An exposed phenylalanine, set among other nonpolar side chains and bordered by arginines, marks this site on the target, the cyanobacterial heterocyst frequency control protein PatD.

Target sequence: MVLESQQQIYLTFQQSLQSFQAVYMTDRTSKLAIQPAFQTLRQIFQQQILTLDLDSLDPIEAAKVQSYHTEMNRQLRLMGMDTLFIQTAKQSTIANQRWEQVNDRLNTLIQYCNILLAG

Starting minibinder, 63 residues: MSKIDKKEQKKIAIKKAREFIDLQEQGADEDDLLKIYDDMIEQYGFDDVISAFMYVAEYINNN

Predicted structure:
């Protein structure tokens, strides 16, 4: 779906997602580690993926890639919001629901990277 | 920006974070919450928004 020269950027982002997931899964209560890890993930997406030049792709493929970037951006912003709600939740049931939702968004983002890499 | 302006901006960000948490607890729509979250990031910057929420989280956990 993307050029070979662009594949390294998606692989880097996928690796950053997996690194965040490892931090996230290791200690649910580790408030200090999650936000710096998420900031790193957010910066990679904003600086490397959202800045990709899609003009070299066929217009139909460029539109598909742009649609994935738009949805990935939405999922990443929702993850940022969810992690803050987990840290401020008074009820464990609400925190558990948000915790599971973040993991679902992580898996979805990793899957989008696999699709973009598959060409 | 003066020292007073930065201190006042941090106080305002904390108030916004508390209001945001209250809205979520009241069942506000997820898209409405996301817009507010994005606006806070744009206005205060990611680091200051995170700091405001961590301040509120510390207050909640200790009270």
């Amino acid at each position: 779906m993307v050029l070979e020269s662009q594949q390294q950027i998606y692989l880097t982002f996928q690796q950053s997602l997996q690194s965040f997931q490892a931090v996230y899964m290791t200690d649910r209560t580790s408030k200090l580690a999650i936000q710096p890890a998420f900031q790193t993930l957010r910066q990679i997406f904003q600086q490397q993926i959202l800045t990709l030049d899609l003009d070299s792709l066929d217009p139909i493929e460029a539109a598909k890639v742009q649609s994935y970037h738009t949805e990935m951006n939405r999922q990443l912003r929702l993850m940022g919001m969810d992690t803050l709600f987990i840290q401020t939740a008074k009820q464990s049931t609400i925190a558990n629901q948000r915790w599971e939702q973040v993991n679902d968004r992580l898996n979805t983002l990793i899957q989008y990277c696999n699709i973009l890499l598959a060409g | 920006m003066s020292k007073i302006d930065k201190k006042e901006q941090k106080k305002i960000a904390i108030k916004k974070a508390r209001e945001f948490i209250d809205l979520q607890e009241q069942g506000a729509d997820e898209d409405d919450l996301l817009k507010i979250y994005d606006d806070m990031i744009e206005q205060y910057g990611f680091d200051d928004v995170i700091s405001a929420f961590m301040y509120v989280a510390e207050y909640i956990n200790n009270n």

Every structure and outcome here is a computed prediction, untested by experiment.

At the start, the binder's first helix lays F20, I21 and Q24 across that phenylalanine, target F85, and nearby target M81 and T88. Its second helix adds nonpolar contacts through L33, L34 and Y37, while E30, D31 and D38 pair with target R105, R74 and R77, respectively. Its third helix stretches from target F38 to K90. All substitutions are in the binder, target residues are labelled as such, and "the parent" means the best design so far.

## Variant 1

Is R18→M + E30→D + D38→E predicted to bind better than, worse than or the same as the parent?

Result: Far worse, as modelled. The shorter D30 trades target L78 and R105 for target M81 and R98, and sits near the like-charged target D82. E38 keeps the salt bridge to target R77, and position 18 has no lasting contact before or after. Charge repulsion may contribute, but no substitution is isolated. The parent stays.

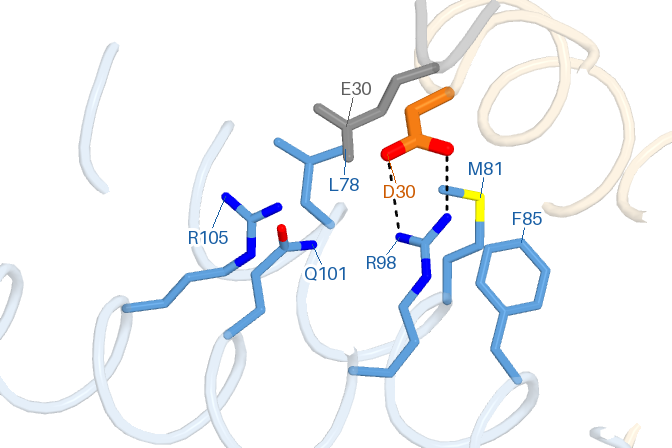
E30→D near target L78, M81, R98 and R105, with the old side chain gray, the new one orange and target residues blue. The close-ups each come from a single predicted structure, whose polar contacts are dashed; the text counts only contacts that most of the models share.

## Variant 2

What does I21→L + D31→W do to the interaction with the target?

Result: It greatly loosens the predicted interaction and is dropped. L21 meets target T88 as isoleucine does. W31 lies against target R74 but cannot form aspartate's salt bridge. Losing that charge pair is a plausible cost, although the leucine may share responsibility.

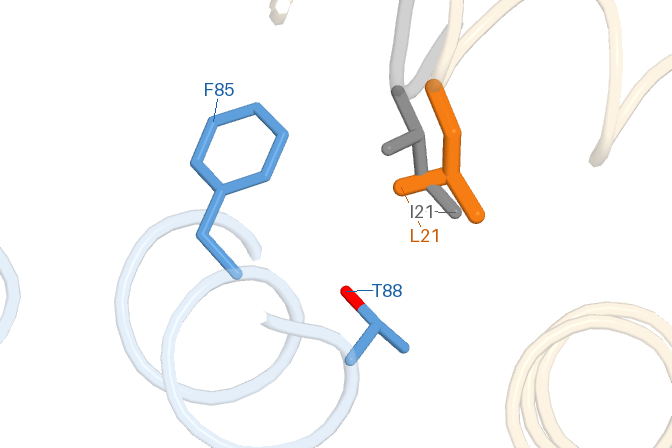
I21→L beside target F85 and T88.

## Variant 3

At your best estimate, does Q24→N + E30→D strengthen, weaken or preserve binding?

Result: Strengthens, by this prediction, and both substitutions carry forward. N24 stays against target F85 and adds a hydrogen bond to target R98. D30 moves from target L78 to M81 and, despite nearby target D82, bridges target R98 and R105 and hydrogen-bonds to target Q101. D22 and E25 also engage target K90, while L34 leaves target M81. Since D30 also appears in variant 1, the gain may depend on N24, or on both shorter side chains converging on one arginine.

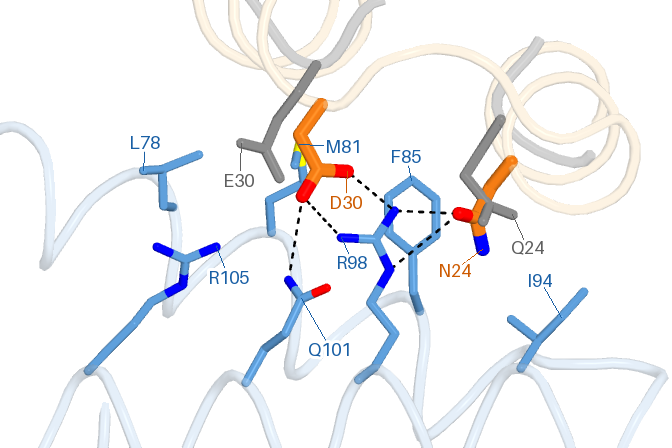
Q24→N + E30→D among target M81, F85, R98, Q101 and R105.

## Variant 4

Is D30→E + L34→M + F46→M predicted to strengthen or weaken binding?

Result: Predicted to weaken it sharply, so the parent remains. E30 keeps its polar partners but shifts from target M81 to L78. M34 leaves target R77 and gains target R74 and M81. M46 only grazes target Q39 and R42, where the ring fits closely, and D22 loses its bridge to target K90. The damage cannot be assigned to one change.

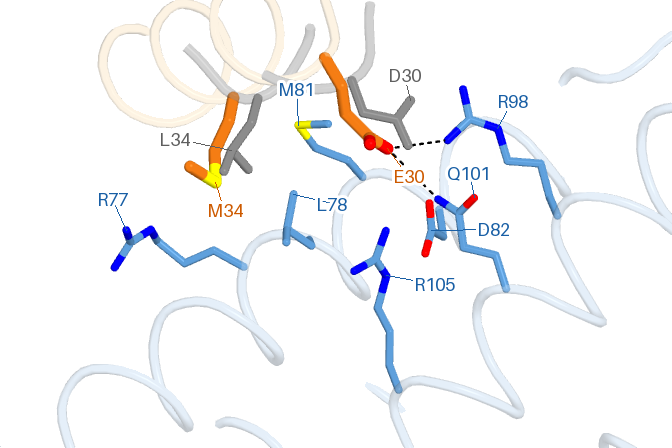
D30→E + L34→M with target R77, L78, M81, R98 and R105.

## Variant 5

Does E25→D strengthen or weaken the complex?

Result: It does neither in the prediction, and E25 stays. In the first helix, glutamate reaches a target loop, hydrogen-bonding to target Q91 and the backbone of target K90. Aspartate hardly reaches that lysine, and D30 also loses its bridge to target R105. These contacts therefore appear dispensable, perhaps because water readily replaces exposed polar partners.

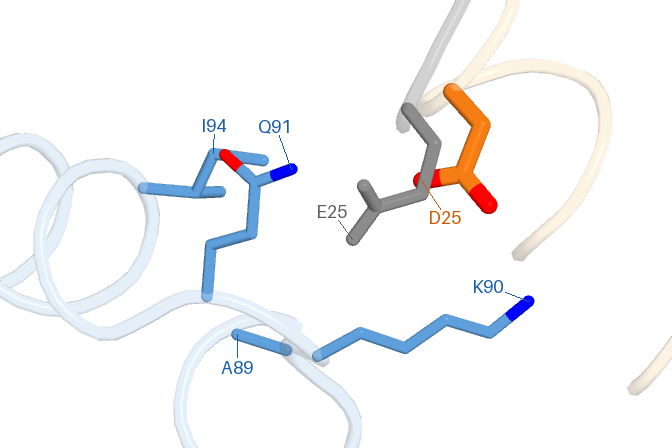
E25→D beside target K90, Q91 and I94.

## Variant 6

Is L34→E + Y37→D + D38→Y expected to bind better than, worse than or the same as the parent?

Result: Far worse, by prediction, and it is discarded. In the parent, L34 and Y37 cover target L78, M81 and L84, and D38 pairs with target R77. The variant cannot be placed reliably, so its contacts are unknown. Putting two acids against nonpolar surface while removing a salt bridge is a likely cause.

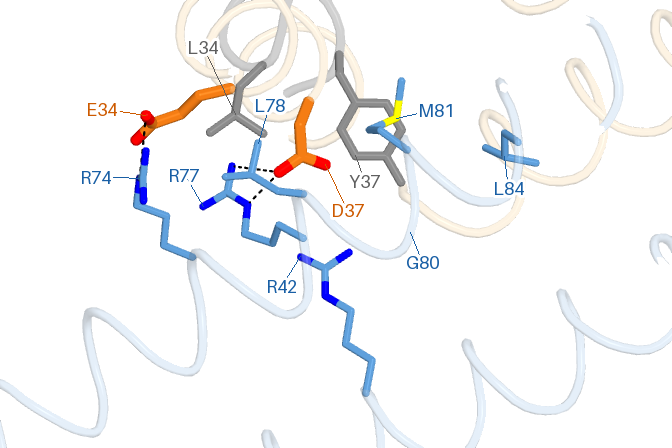
L34→E + Y37→D with target R77, L78, M81 and L84.

## Variant 7

What does L34→F do to the interaction?

Result: It loosens the modelled interaction severely, so leucine stays. The ring retains target R77 and L78 and adds target M81. However, D31 loses its bridge to target R74, and D30 loses target M81 and R105. The extra bulk probably unseats the second helix: a side chain can gain contact at its neighbours' expense.

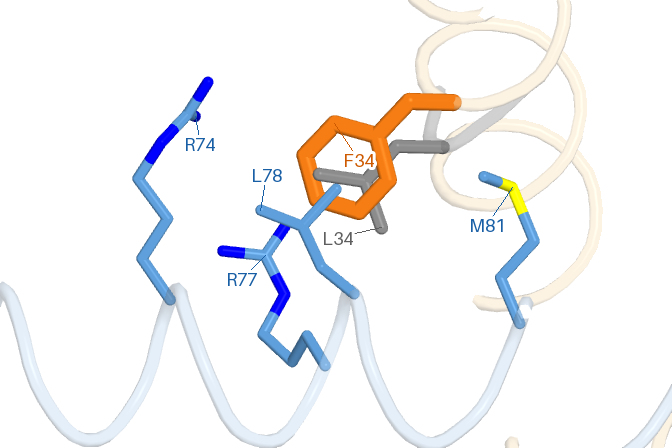
L34→F among target R74, R77, L78 and M81.

## Variant 8

Would you estimate that D30→Y + L33→D strengthens, weakens or preserves binding?

Result: Weakens greatly, by the computed estimate, and the parent stands. No dependable arrangement of the complex emerges. Tyrosine removes the charge that pairs with target R98 and R105, while aspartate puts a charge where L33 covers target M81 and F85. Either mismatch could account for the loss.

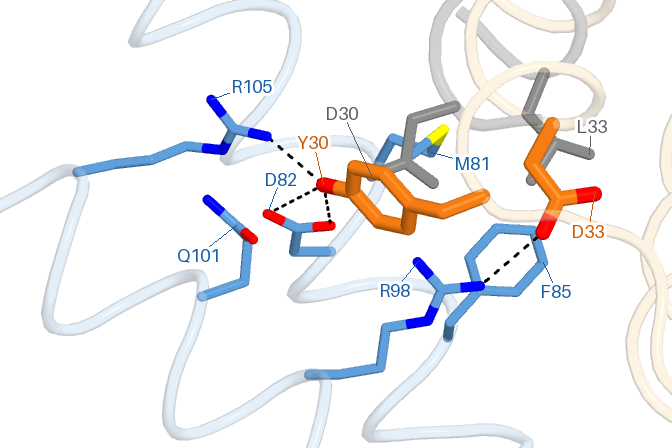
D30→Y + L33→D with target M81, F85, R98 and R105.

## Variant 9

Is F46→N predicted to strengthen or weaken binding?

Result: Neither; predicted binding stays about the same, and F46 is retained. This third-helix ring rests against target F38, Q39 and R42, whereas asparagine hydrogen-bonds to target Q39. This end of the interface seems to accept either chemistry, suggesting that losing the ring does not by itself explain variant 4.

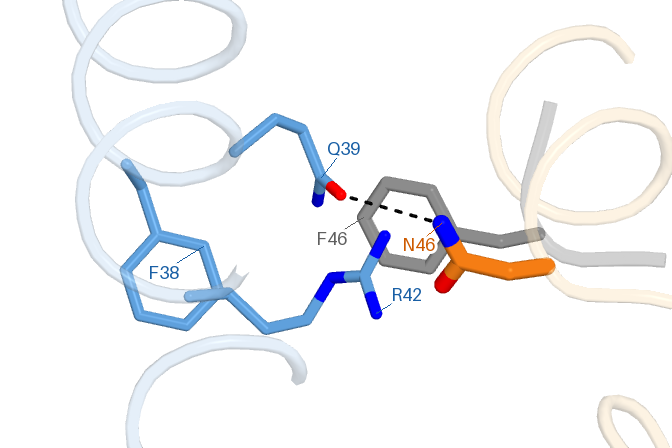
F46→N beside target F38, Q39 and R42.

## Variant 10

Does I21→L + E25→F + A57→N strengthen or weaken the complex?

Result: It weakens the predicted complex substantially and is set aside. L21 adds target F85 and N57 settles against target T88, but F25 abandons the target loop. D22 loses target K90, and D30 loses target Q101 and R105. Variant 5 suggests that the E25 contacts alone matter little. L21 occurs in variant 2 as well, making it suspect, though it is never tested alone.

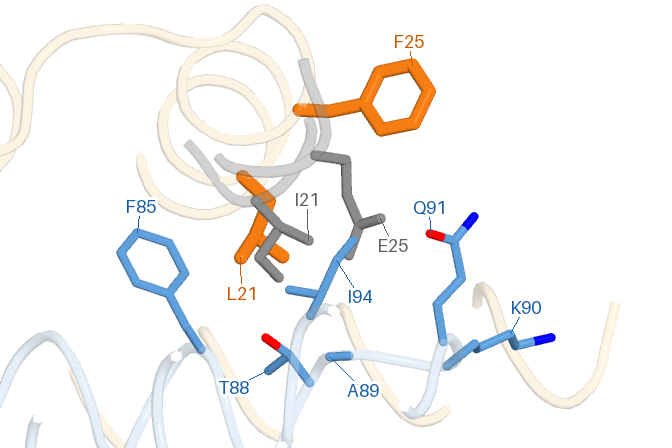
I21→L + E25→F near target F85, T88, K90 and Q91.

## Variant 11

Is predicted binding better, worse or the same with Q9→R + I21→V + I50→V?

Result: Better, as modelled, and this becomes the parent. V21 keeps the contact with target T88, V50 shifts from target L84 to Q35, and position 9 has no stable partner either way. Elsewhere, L34 regains target M81 and I60 meets target T88. The smaller valines may let the helices settle closer, but individual contributions are unresolved.

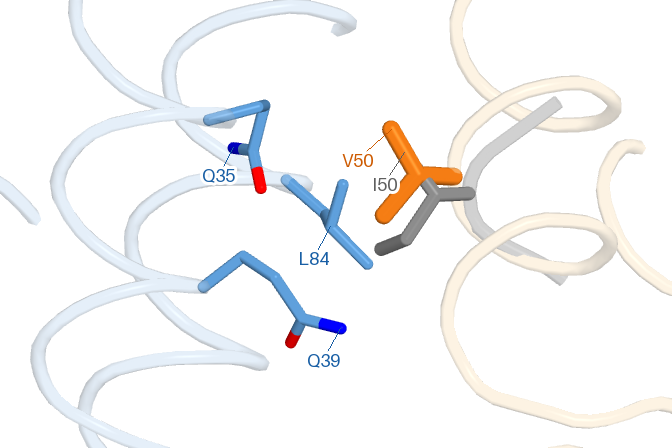
I50→V with target Q35, Q39 and L84.

## Variant 12

What does I12→V do to the interaction?

Result: Nothing notable; the predicted interaction holds. Neither side chain makes lasting contact with the target from this first-helix position, which probably explains why removing a methyl group matters so little. I12 stays.

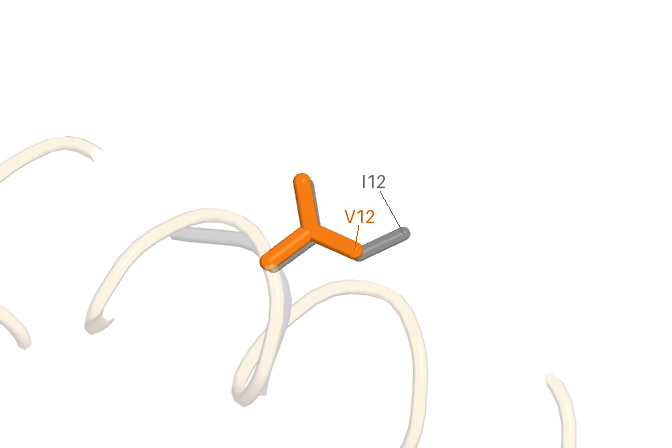
I12→V, with no target residue near enough to show.

## Variant 13

What is your estimate for N24→Q + D30→P + Y37→L: does it strengthen, weaken or preserve binding?

Result: Weakens drastically, by this prediction, and none of the three is kept. The binder's placement becomes uncertain, so only the parent's contacts offer clues. Both partners of target R98 change, with proline unable to form a salt bridge. Leucine also lacks the broad ring that Y37 spreads over target R77, G80, M81 and L84. These losses may compound.

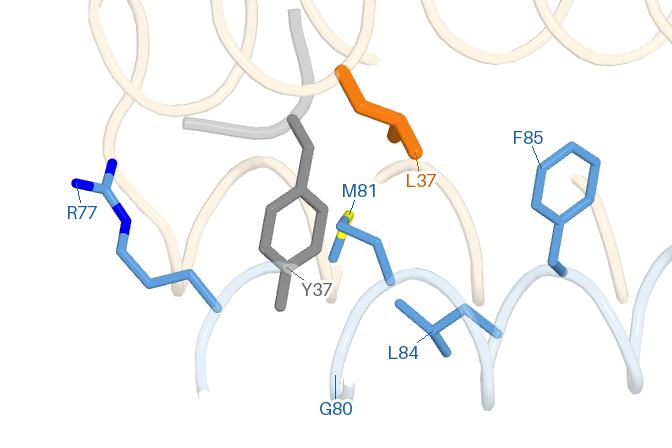
Y37→L with target R77, G80, M81 and L84.

## Variant 14

Is E58→R predicted to strengthen or weaken binding?

Result: Neither; predicted binding is essentially unchanged, and E58 remains. This third-helix position has no consistent target partner with either charge, so the reversal presumably has little to act on.

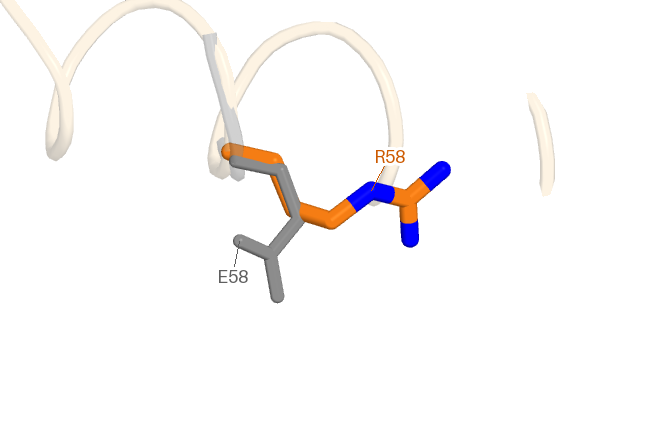
E58→R, with no target residue close enough to draw.

## Variant 15

Does E58→D strengthen or weaken the complex?

Result: It does neither, as computed, and the parent is unchanged. Aspartate brushes target K31, whereas glutamate has no persistent contact. So marginal an encounter apparently adds little, even between opposite charges.

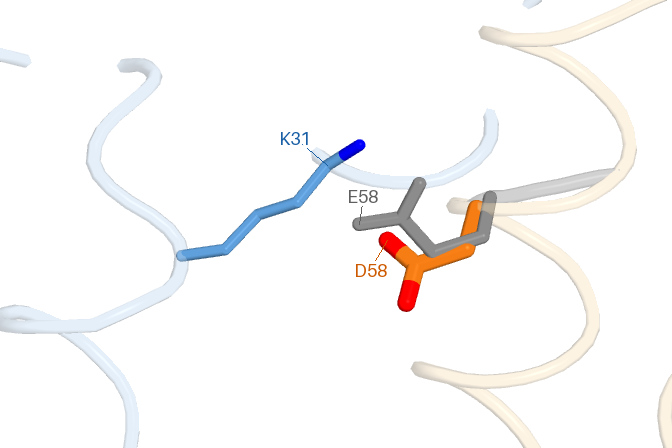
E58→D near target K31.

## Variant 16

Is M54→I + A57→S + E58→P expected to bind better than, worse than or the same as the parent?

Result: Worse, by prediction, so it is not adopted. M54 rests against target Q87, which the shorter, branched isoleucine only skims. S57, like alanine, lightly touches target Q87 and T88, and P58 has no regular partner. Since position 58 tolerates arginine and aspartate, any cost there probably reflects proline disturbing the helix. The reduced contact at 54 may also matter.

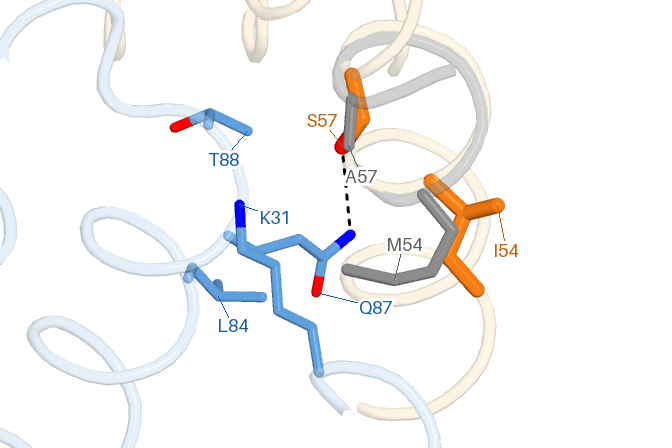
M54→I + A57→S near target K31, L84, Q87 and T88.

## Variant 17

What does F20→A do to the interaction?

Result: It tightens the predicted interaction and is kept. Alanine gives up target M81 but still touches target F85, which F53 of the third helix now reaches too. Removing the bulky first-helix ring plausibly gives the target's phenylalanine room to nestle between the binder's helices.

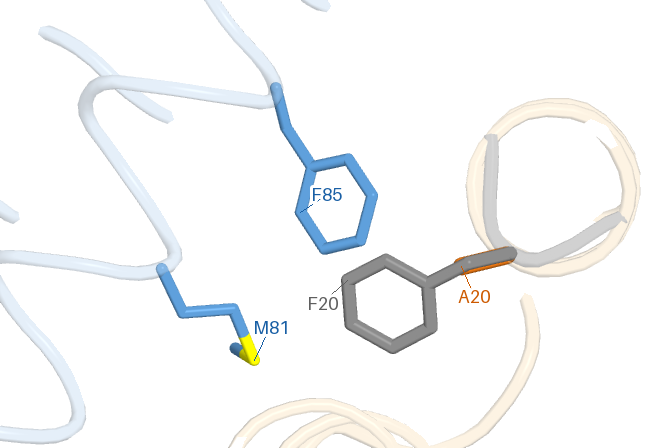
F20→A beside target M81 and F85.

## The resulting design

The best design is variant 17, predicted to bind far better than the start, with a confidently modelled interface. It carries Q9→R + F20→A + I21→V + Q24→N + E30→D + I50→V.

Final sequence: MSKIDKKERKKIAIKKAREAVDLNEQGADDDDLLKIYDDMIEQYGFDDVVSAFMYVAEYINNN

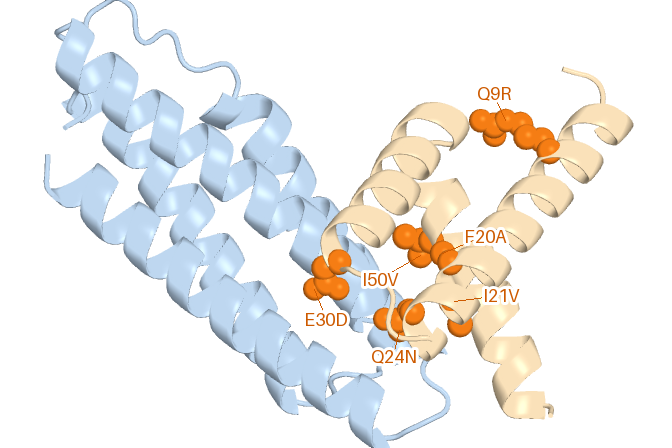
The whole final complex, with the target pale blue, the binder pale orange and side chains that differ from the start as orange spheres.

The predictions favor an uncrowded nonpolar cradle for target F85, formed by A20, V21, L33 and F53, with L34 and Y37 covering the adjoining target L78, M81 and L84. Of the gains, only the small side chain at 20 is established by a single substitution; the valines at 21 and 50 arrive as part of a group.

Around this core, they favor short polar or acidic partners for the arginines: N24 and D30 for target R98, D31 for target R74 and D38 for target R77. Position 25 accepts either acid, 46 accepts phenylalanine or asparagine, and 58 accepts either charge.

The predictions argue most directly against phenylalanine at 20 or 34. Evidence from combined substitutions also discourages acids at 33, 34 and 37, removal of the acids at 30, 31 and 38, and proline within the third helix.